# Minibinder edits at the surface of Yersinia gp38

The target was the tail assembly chaperone gp38 from Yersinia, or possibly one domain of it.

Target sequence: MKINILDKNGFYVEDHVEGELPTYWTKDLVGNGYYKAQYQEANIDVDTGEWTGGTWVETSGPSLDDLNRAKQQFNDDSIIKKNQMINDASTRISILNDRIEIGEERQDELLEWKLYRIALDDIDISIIPIVWPVIPSR

Starting binder sequence: QSIREEAFMYFLFYIKEFEKDEGFEVDFDDFNDLFDFFYEEFKEGINPKELRRNLREKYREIKEARRRQ

Predicted structure:
């Protein structure tokens, strides 16, 4: 049977599905949609540690620090992705140049990859939304 | 800080949480579609609890659609 573990003040800690019962717990599962949920106004059975008849309340939204961390992570990830895609394009362009040098007709494909790499270089990750160019199919 | 930038910061926080919780990373097009959906509700002043819940429902719809492909 799935239950929710509570701390001594009724805050949601984690789900519990097996093993011995924790000190404080409830069968009234919190579900989704909460950042920091507290089970308020419950009756507490001192013998079992079970909390019943309460109401889940959102006690906090994401802090400014949480929001800034999420944005910083997005910026860091976007820079890494941009660089990886540029590097991959550069490798493809290098190989295509070699094939053209030995007589293969790859000029259209080379142009597509060069345009793609230029589009990547032009991306300003500070502009929302970021529109990533479509990778050439060839 | 514009209202669009503020909305994006909340959106990023929620999407990262959903991806961590449910193990499904949205692609670029779905990411932008989800933000457009979220931003329209954010502009209308939908309360934060409903904003997050509605975003998760839309995210789950995309997740289920991609699993059938």
């Amino acid at each position: 049977m799935k239950i929710n573990i509570l701390d001594k003040n009724g805050f949601y800690v984690e789900d519990h599905v097996e093993g011995e019962l924790p000190t404080y717990w409830t069968k009234d599962l919190v579900g989704n949609g909460y950042y920091k949920a507290q089970y308020q106004e419950a009756n507490i059975d001192v013998d079992t540690g079970e909390w019943t008849g309460g109401t889940w309340v959102e006690t906090s939204g994401p802090s400014l620090d949480d929001l800034n961390r999420a944005k910083q992570q997005f910026n860091d990830d976007s820079i890494i992705k941009k660089n990886q895609m540029i590097n991959d394009a550069s490798t493809r362009i290098s190989i295509l140049n070699d094939r053209i040098e030995i007589g293969e007709e790859r000029q259209d494909e080379l142009l597509e990859w060069k345009l793609y790499r230029i589009a990547l270089d032009d991306i300003d990750i500070s502009i929302i939304p970021i529109v990533w160019p479509v990778i050439p199919s060839r | 800080q514009s209202i669009r930038e503020e909305a994006f910061m909340y959106f990023l926080f929620y999407i990262k949480e959903f991806e961590k919780d449910e193990g499904f990373e949205v692609d670029f097009d779905d990411f932008n579609d989800l933000f457009d959906f979220f931003y329209e509700e954010f502009k209308e002043g939908i309360n934060p609890k409903e904003l997050r819940r509605n975003l998760r429902e839309k995210y789950r719809e995309i997740k289920e659609a991609r699993r059938r492909q």

The site included a helical face of the target running from D66 to K81, with loop residues such as P62, I128, I130 and W132 around it. The binder had 69 residues in three helices. All structures and outcomes described here came from prediction, and none from experiment. Each candidate was made from, and compared with, the current lead, which at first was the starting binder.

## Helices 1 and 2 near target K71, F74 and I128

The R4K variant was predicted to engage the target more strongly than the starting binder did. In helix 1, lysine kept the arginine's hydrogen bond to the backbone of target I128 and also rested against that residue, suggesting that its slimmer tip fitted better. Binder Y14 also reached target P62. This candidate became the current lead.

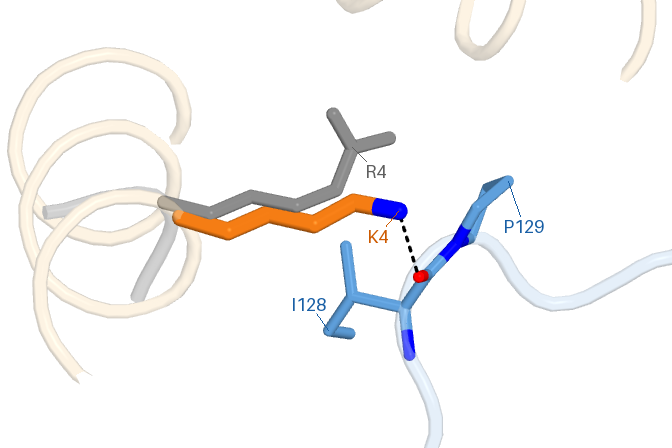
R4K near target I128 and P129, with the old side chain in gray, the new one in orange and target residues in blue. The close-ups each come from a single predicted structure, whose polar contacts are dashed; the text counts only contacts that most of the models share.

The prediction placed E5R below the current lead. Binder E5 had formed a salt bridge with target K71, and arginine put a positive charge beside that lysine instead. Exchanging attraction for repulsion probably explained the loss.

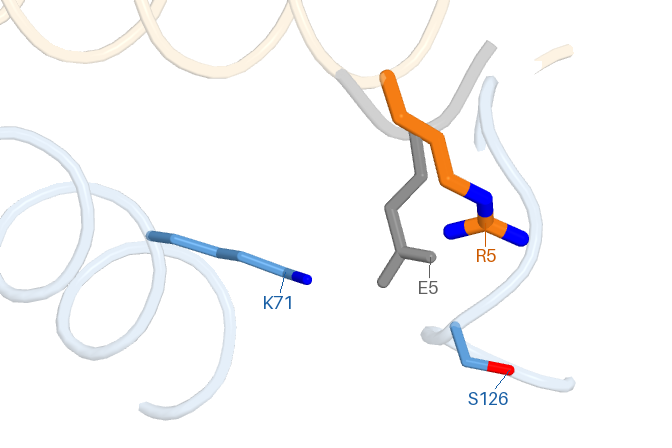
E5R with target K71 and S126.

With F31I in helix 2, affinity was expected to hold steady. The phenylalanine had lain against target F74, which the shorter isoleucine only grazed. Binder F28 gained contact with target F74, D77 and S78, perhaps compensating, while binder Y14 left target P62. The edit was not kept.

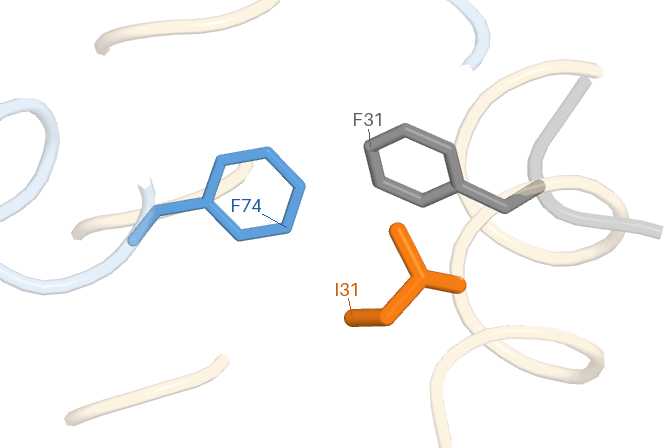
F31I beside target F74.

For K4Y, F8P and Y14R together, the forecast was much worse binding. Binder Y4 lost its hold on target I128, and P8 gave up the phenylalanine's contact with target F74 and scarcely reached I128. The pose shifted and binder E5 lost its salt bridge. Binder R14 traded target P62 for a hydrogen bond to the G33 backbone, contact with Y35 and a salt bridge to E58, but these did not rescue the candidate. Proline may have disrupted helix 1, although no edit was isolated.

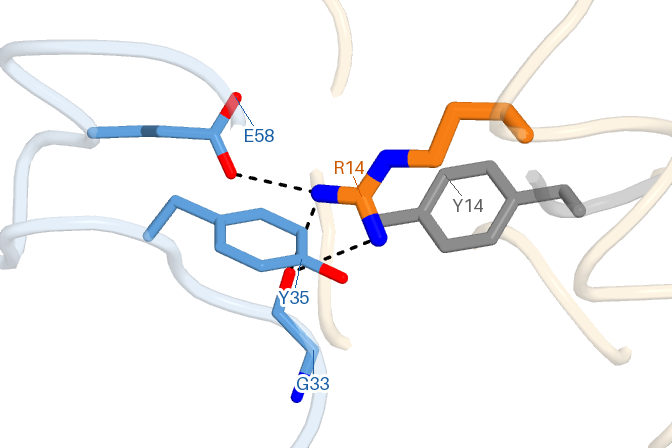
Y14R with target G33, Y35 and E58, the old binder laid onto the new pose.

The K4W variant was modelled as binding less strongly than the current lead. Tryptophan lay against target I128 and P129 but lacked the lysine's backbone hydrogen bond. Binder L12 lost target A70 and K71, and binder N32 lost its hydrogen bond to the target I130 backbone, though binder R52 gained one to target G33. The bulky ring seemed to unsettle the wider fit.

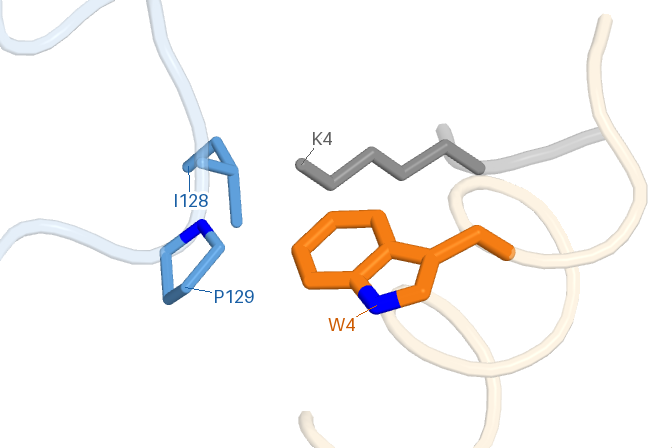
K4W with target I128 and P129.

## Helix 2 and the margins of the site

F28D ranked above the current lead in predicted binding. The phenylalanine in helix 2 had leaned on target K81 and W132. Aspartate kept the contact with W132 and formed a salt bridge with K81, so a complementary charge appeared to suit this spot better than a hydrophobic ring. The edit was carried forward alongside R4K.

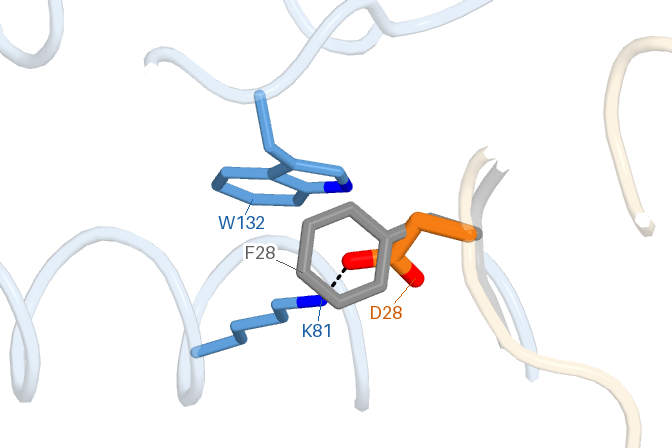
F28D with target K81 and W132, the old binder laid onto the new pose.

With E25K, computed affinity stayed about the same. Neither side chain at this binder loop position made lasting contact with the target, which probably explained why a charge reversal mattered so little. The current lead was retained.

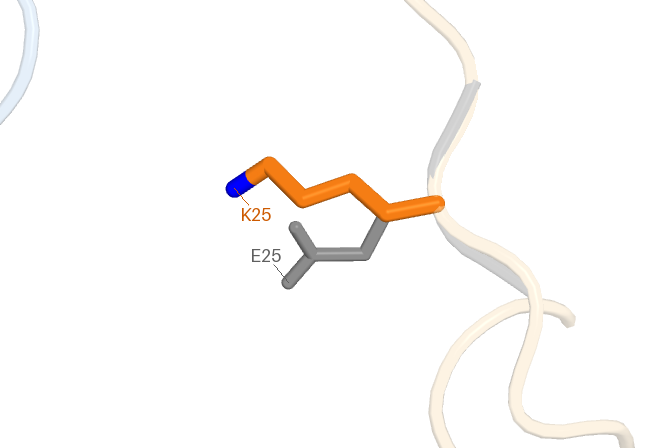
E25K, with the old binder laid onto the new pose and no target residue near enough to draw.

For P48R, the outlook was likely no change in binding. The proline in helix 3 had no consistent partner on the target, and arginine only brushed target G33, apparently too lightly to help. The edit was not adopted.

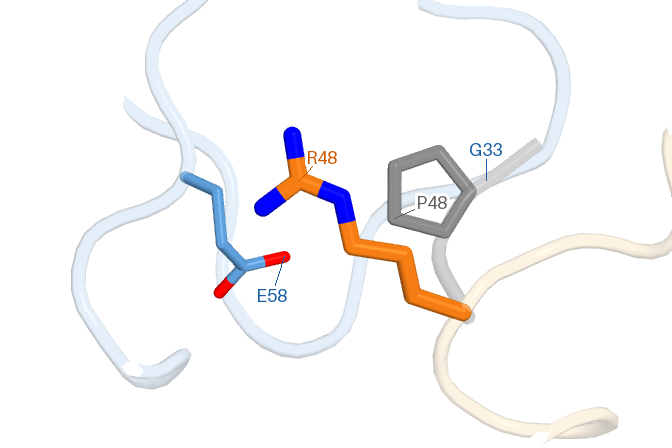
P48R with target G33 and E58.

## The middle of helix 1

The variant combining M9K, F11Y and F13Y was predicted to bind more strongly than the current lead. Binder K9 kept the methionine's contacts with target L67 and K71 and turned its contact with N68 into a hydrogen bond, as lysine's long chain and polar tip allow. Binder Y13 met target P62 and D66 as the phenylalanine had, position 11 remained out of contact, and Y14 left target P62. The hydrogen bond was a plausible contributor, but the gain could not be assigned to one edit. All three were carried forward.

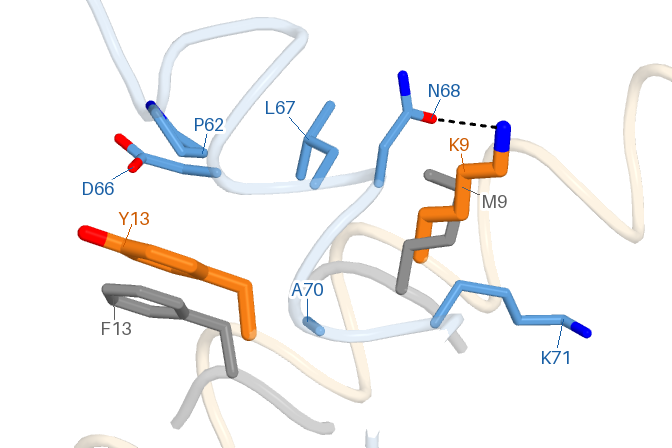
F13Y and M9K with target P62, D66, L67, N68, A70 and K71.

The calculation put F8I far below the current lead. Binder F8 had spanned target K71, F74 and I128, whereas isoleucine reached only I128. The pose shifted, binder K4 lost its hold on target I128, and K9 lost target L67, despite some new contacts elsewhere. A short, branched side chain seemed unable to replace the ring linking the target's helix and loop.

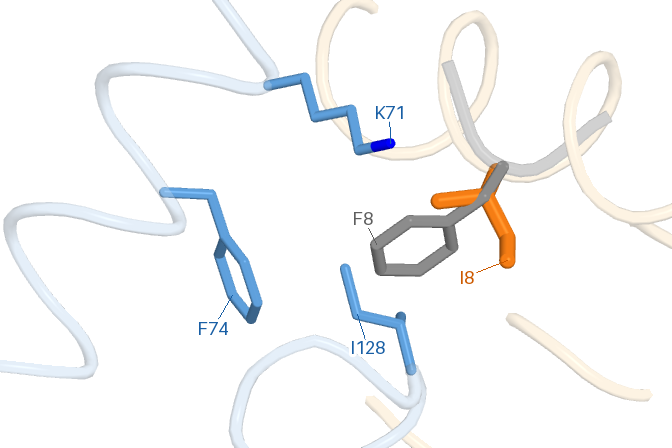
F8I with target K71, F74 and I128.

With L12Y, affinity was expected to fall. The leucine had nestled against target A70, K71 and F74. Tyrosine kept A70 and F74, exchanged K71 for Q73 and hydrogen-bonded to D77, while binder K4 lost its close fit against target I128. The larger residue may have disturbed the seating of helix 1 by more than its hydrogen bond repaid.

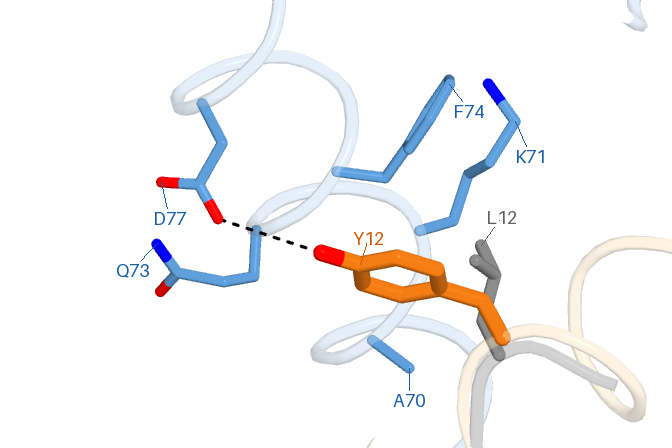
L12Y with target A70, K71, Q73, F74 and D77.

## Around target F74 and K81

The forecast for D28H was worse binding. Histidine still touched target W132 but lost the aspartate's salt bridge to target K81. Together with the earlier phenylalanine, this suggested that negative charge was what made aspartate useful here.

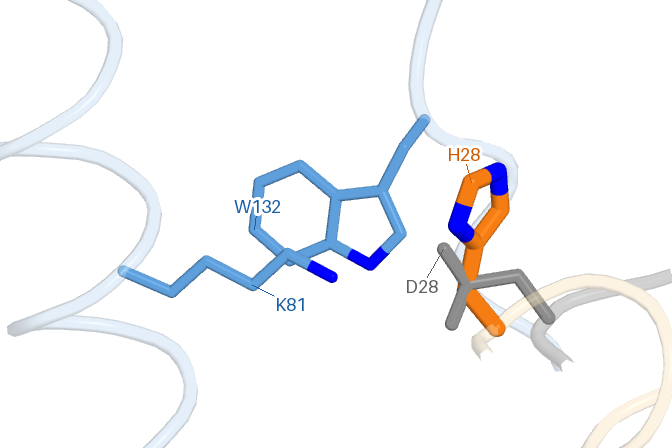
D28H with target K81 and W132.

The variant carrying F8E, Y13M and F31L was predicted to engage the target far less strongly than the current lead. The replaced rings had covered target K71, F74 and I128 (binder F8), P62 and D66 (binder Y13), and F74 (binder F31). No reliable bound arrangement emerged, so new contacts could not be read. A charge in the largely hydrophobic setting of position 8 was a possible cause, but the edits were not separated.

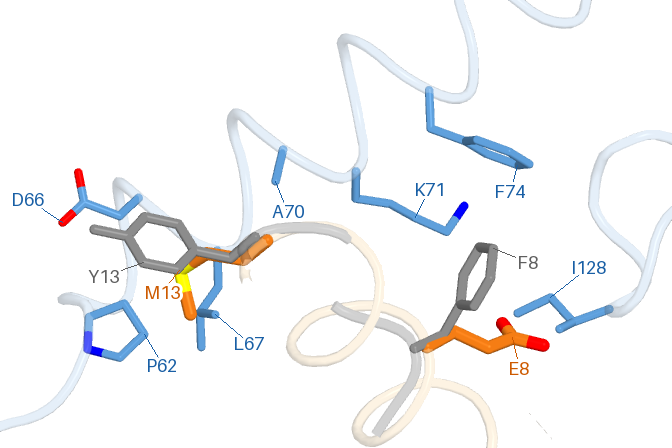
Y13M and F8E with target P62, D66, L67, A70, K71, F74 and I128, the variant laid onto the earlier design's pose.

F8M fell far below the current lead in predicted binding. Methionine touched target I128 and P129 but gave up K71 and F74. Binder K4 again lost target I128, and binder L12 lost target A70. Since isoleucine had also fared badly, the position appeared to need the broad, flat shape of phenylalanine as well as its hydrophobicity.

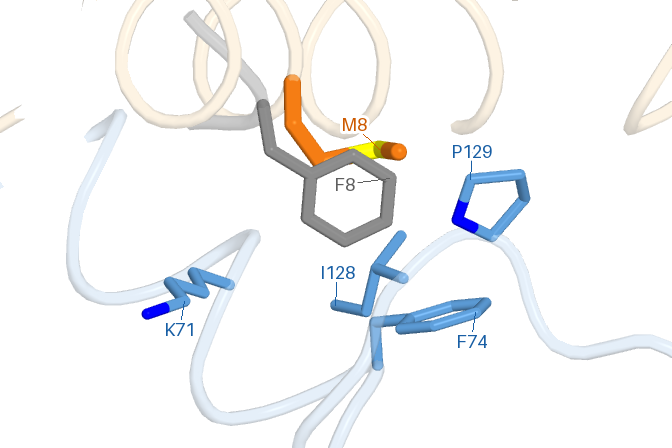
F8M with target K71, F74, I128 and P129.

With F31W, computed affinity fell. Tryptophan lay against target F74 just as phenylalanine had, so the contacts did not explain the result. Given that isoleucine was tolerated, excess bulk was one possibility.

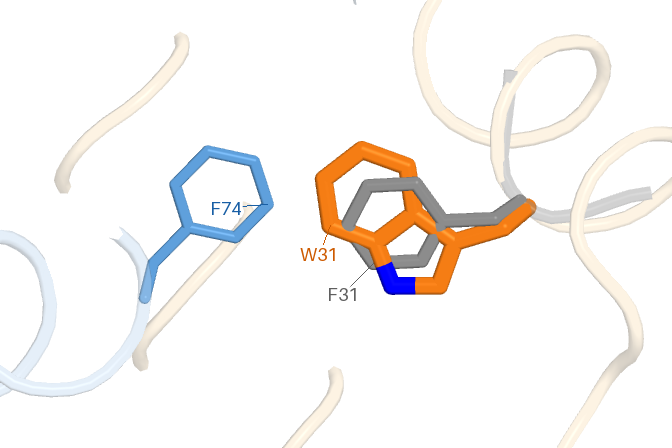
F31W beside target F74, the old binder laid onto the new pose.

## Helix 1 along target P62 to K71

For K9D, Y10F and Y13R together, the outlook was much worse binding. Binder D9 formed a salt bridge with target K71 but lost the lysine's contact with L67 and hydrogen bond to N68. Binder F10 kept target P62 and L67, and R13 added target Y35, L67 and A70 to the tyrosine's P62 and D66. Binder F8 and L12 both lost target K71. The new contacts evidently did not offset the losses, though each edit's share was unclear.

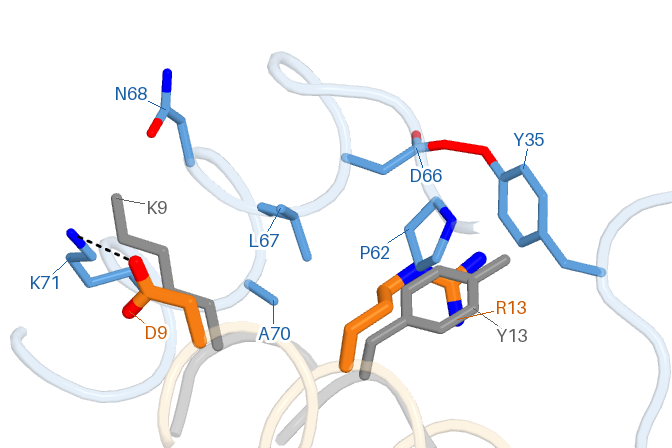
Y13R and K9D with target Y35, P62, D66, L67, N68, A70 and K71.

The L12P variant was modelled as binding far less strongly than the current lead. Leucine had fitted against target A70, K71 and F74, but with proline the complex could not be placed with confidence. Proline lacks the backbone hydrogen-bond donor a helix needs, so it probably distorted helix 1 as well as removing those contacts.

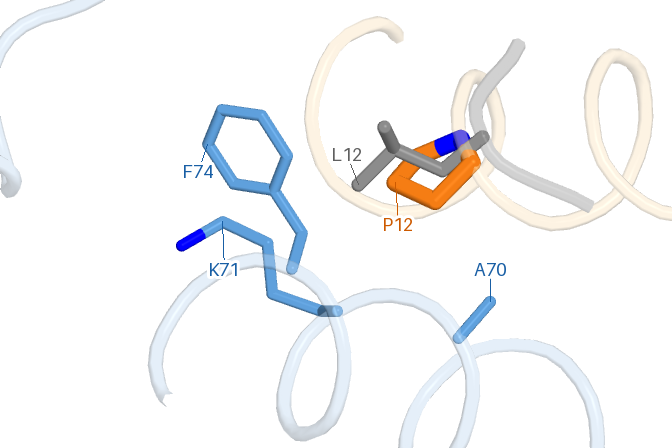
L12P with target A70, K71 and F74, the variant laid onto the earlier design's pose.

The prediction placed Y13R alone far below the current lead. The tyrosine had rested on target P62 and D66, and the arginine variant yielded no dependable pose. This edit might therefore have been enough to account for the preceding triple edit's decline. A flexible, charged chain seemed a poor substitute for a ring against target P62, even with acidic D66 nearby.

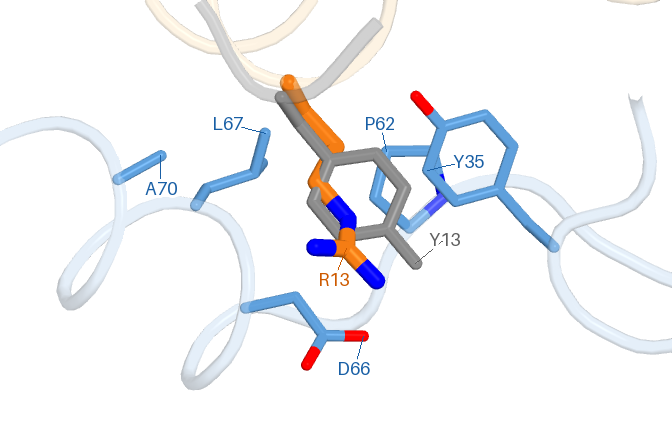
Y13R with target Y35, P62, D66, L67 and A70.

## What the target favored

The best design overall carried R4K, M9K, F11Y, F13Y and F28D. It was predicted to bind far better than the starting binder, with a confidently modelled interface.

Final binder sequence: QSIKEEAFKYYLYYIKEFEKDEGFEVDDDDFNDLFDFFYEEFKEGINPKELRRNLREKYREIKEARRRQ

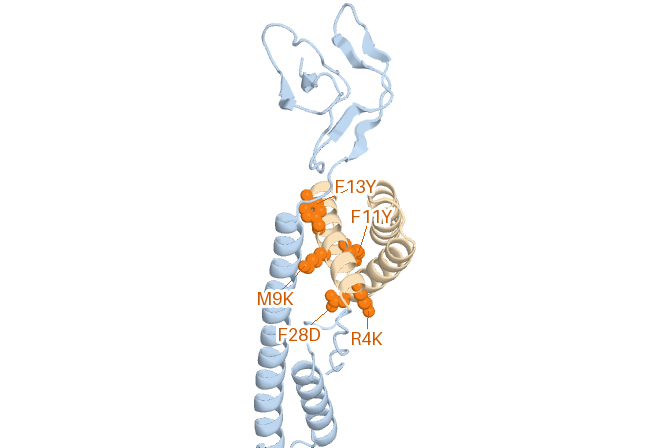
The whole final complex, with the target in pale blue, the binder in pale orange and side chains that differ from the start as orange spheres.

The predictions favored a hydrophobic center on binder helix 1: phenylalanine at 8 spanning target K71, F74 and I128, leucine at 12 against target A70, K71 and F74, and an aromatic ring at 13 against target P62 and D66. Binder position 31, beside target F74, accepted phenylalanine or isoleucine. Binder Y10, N32 and F35 also contacted the target, but were never varied alone.

Around that center, the predictions favored well-matched polar residues: lysine at binder position 4 for the target I128 backbone, glutamate at 5 for target K71, and aspartate at 28 for target K81. Lysine at 9 reached target N68, though its benefit was not isolated. The edits at binder positions 25 and 48 made little difference.

The predictions disfavored non-aromatic replacements for binder F8, arginine at 5 or 13, proline within helix 1, bulkier rings at 4, 12 or 31, and loss of the negative charge at 28.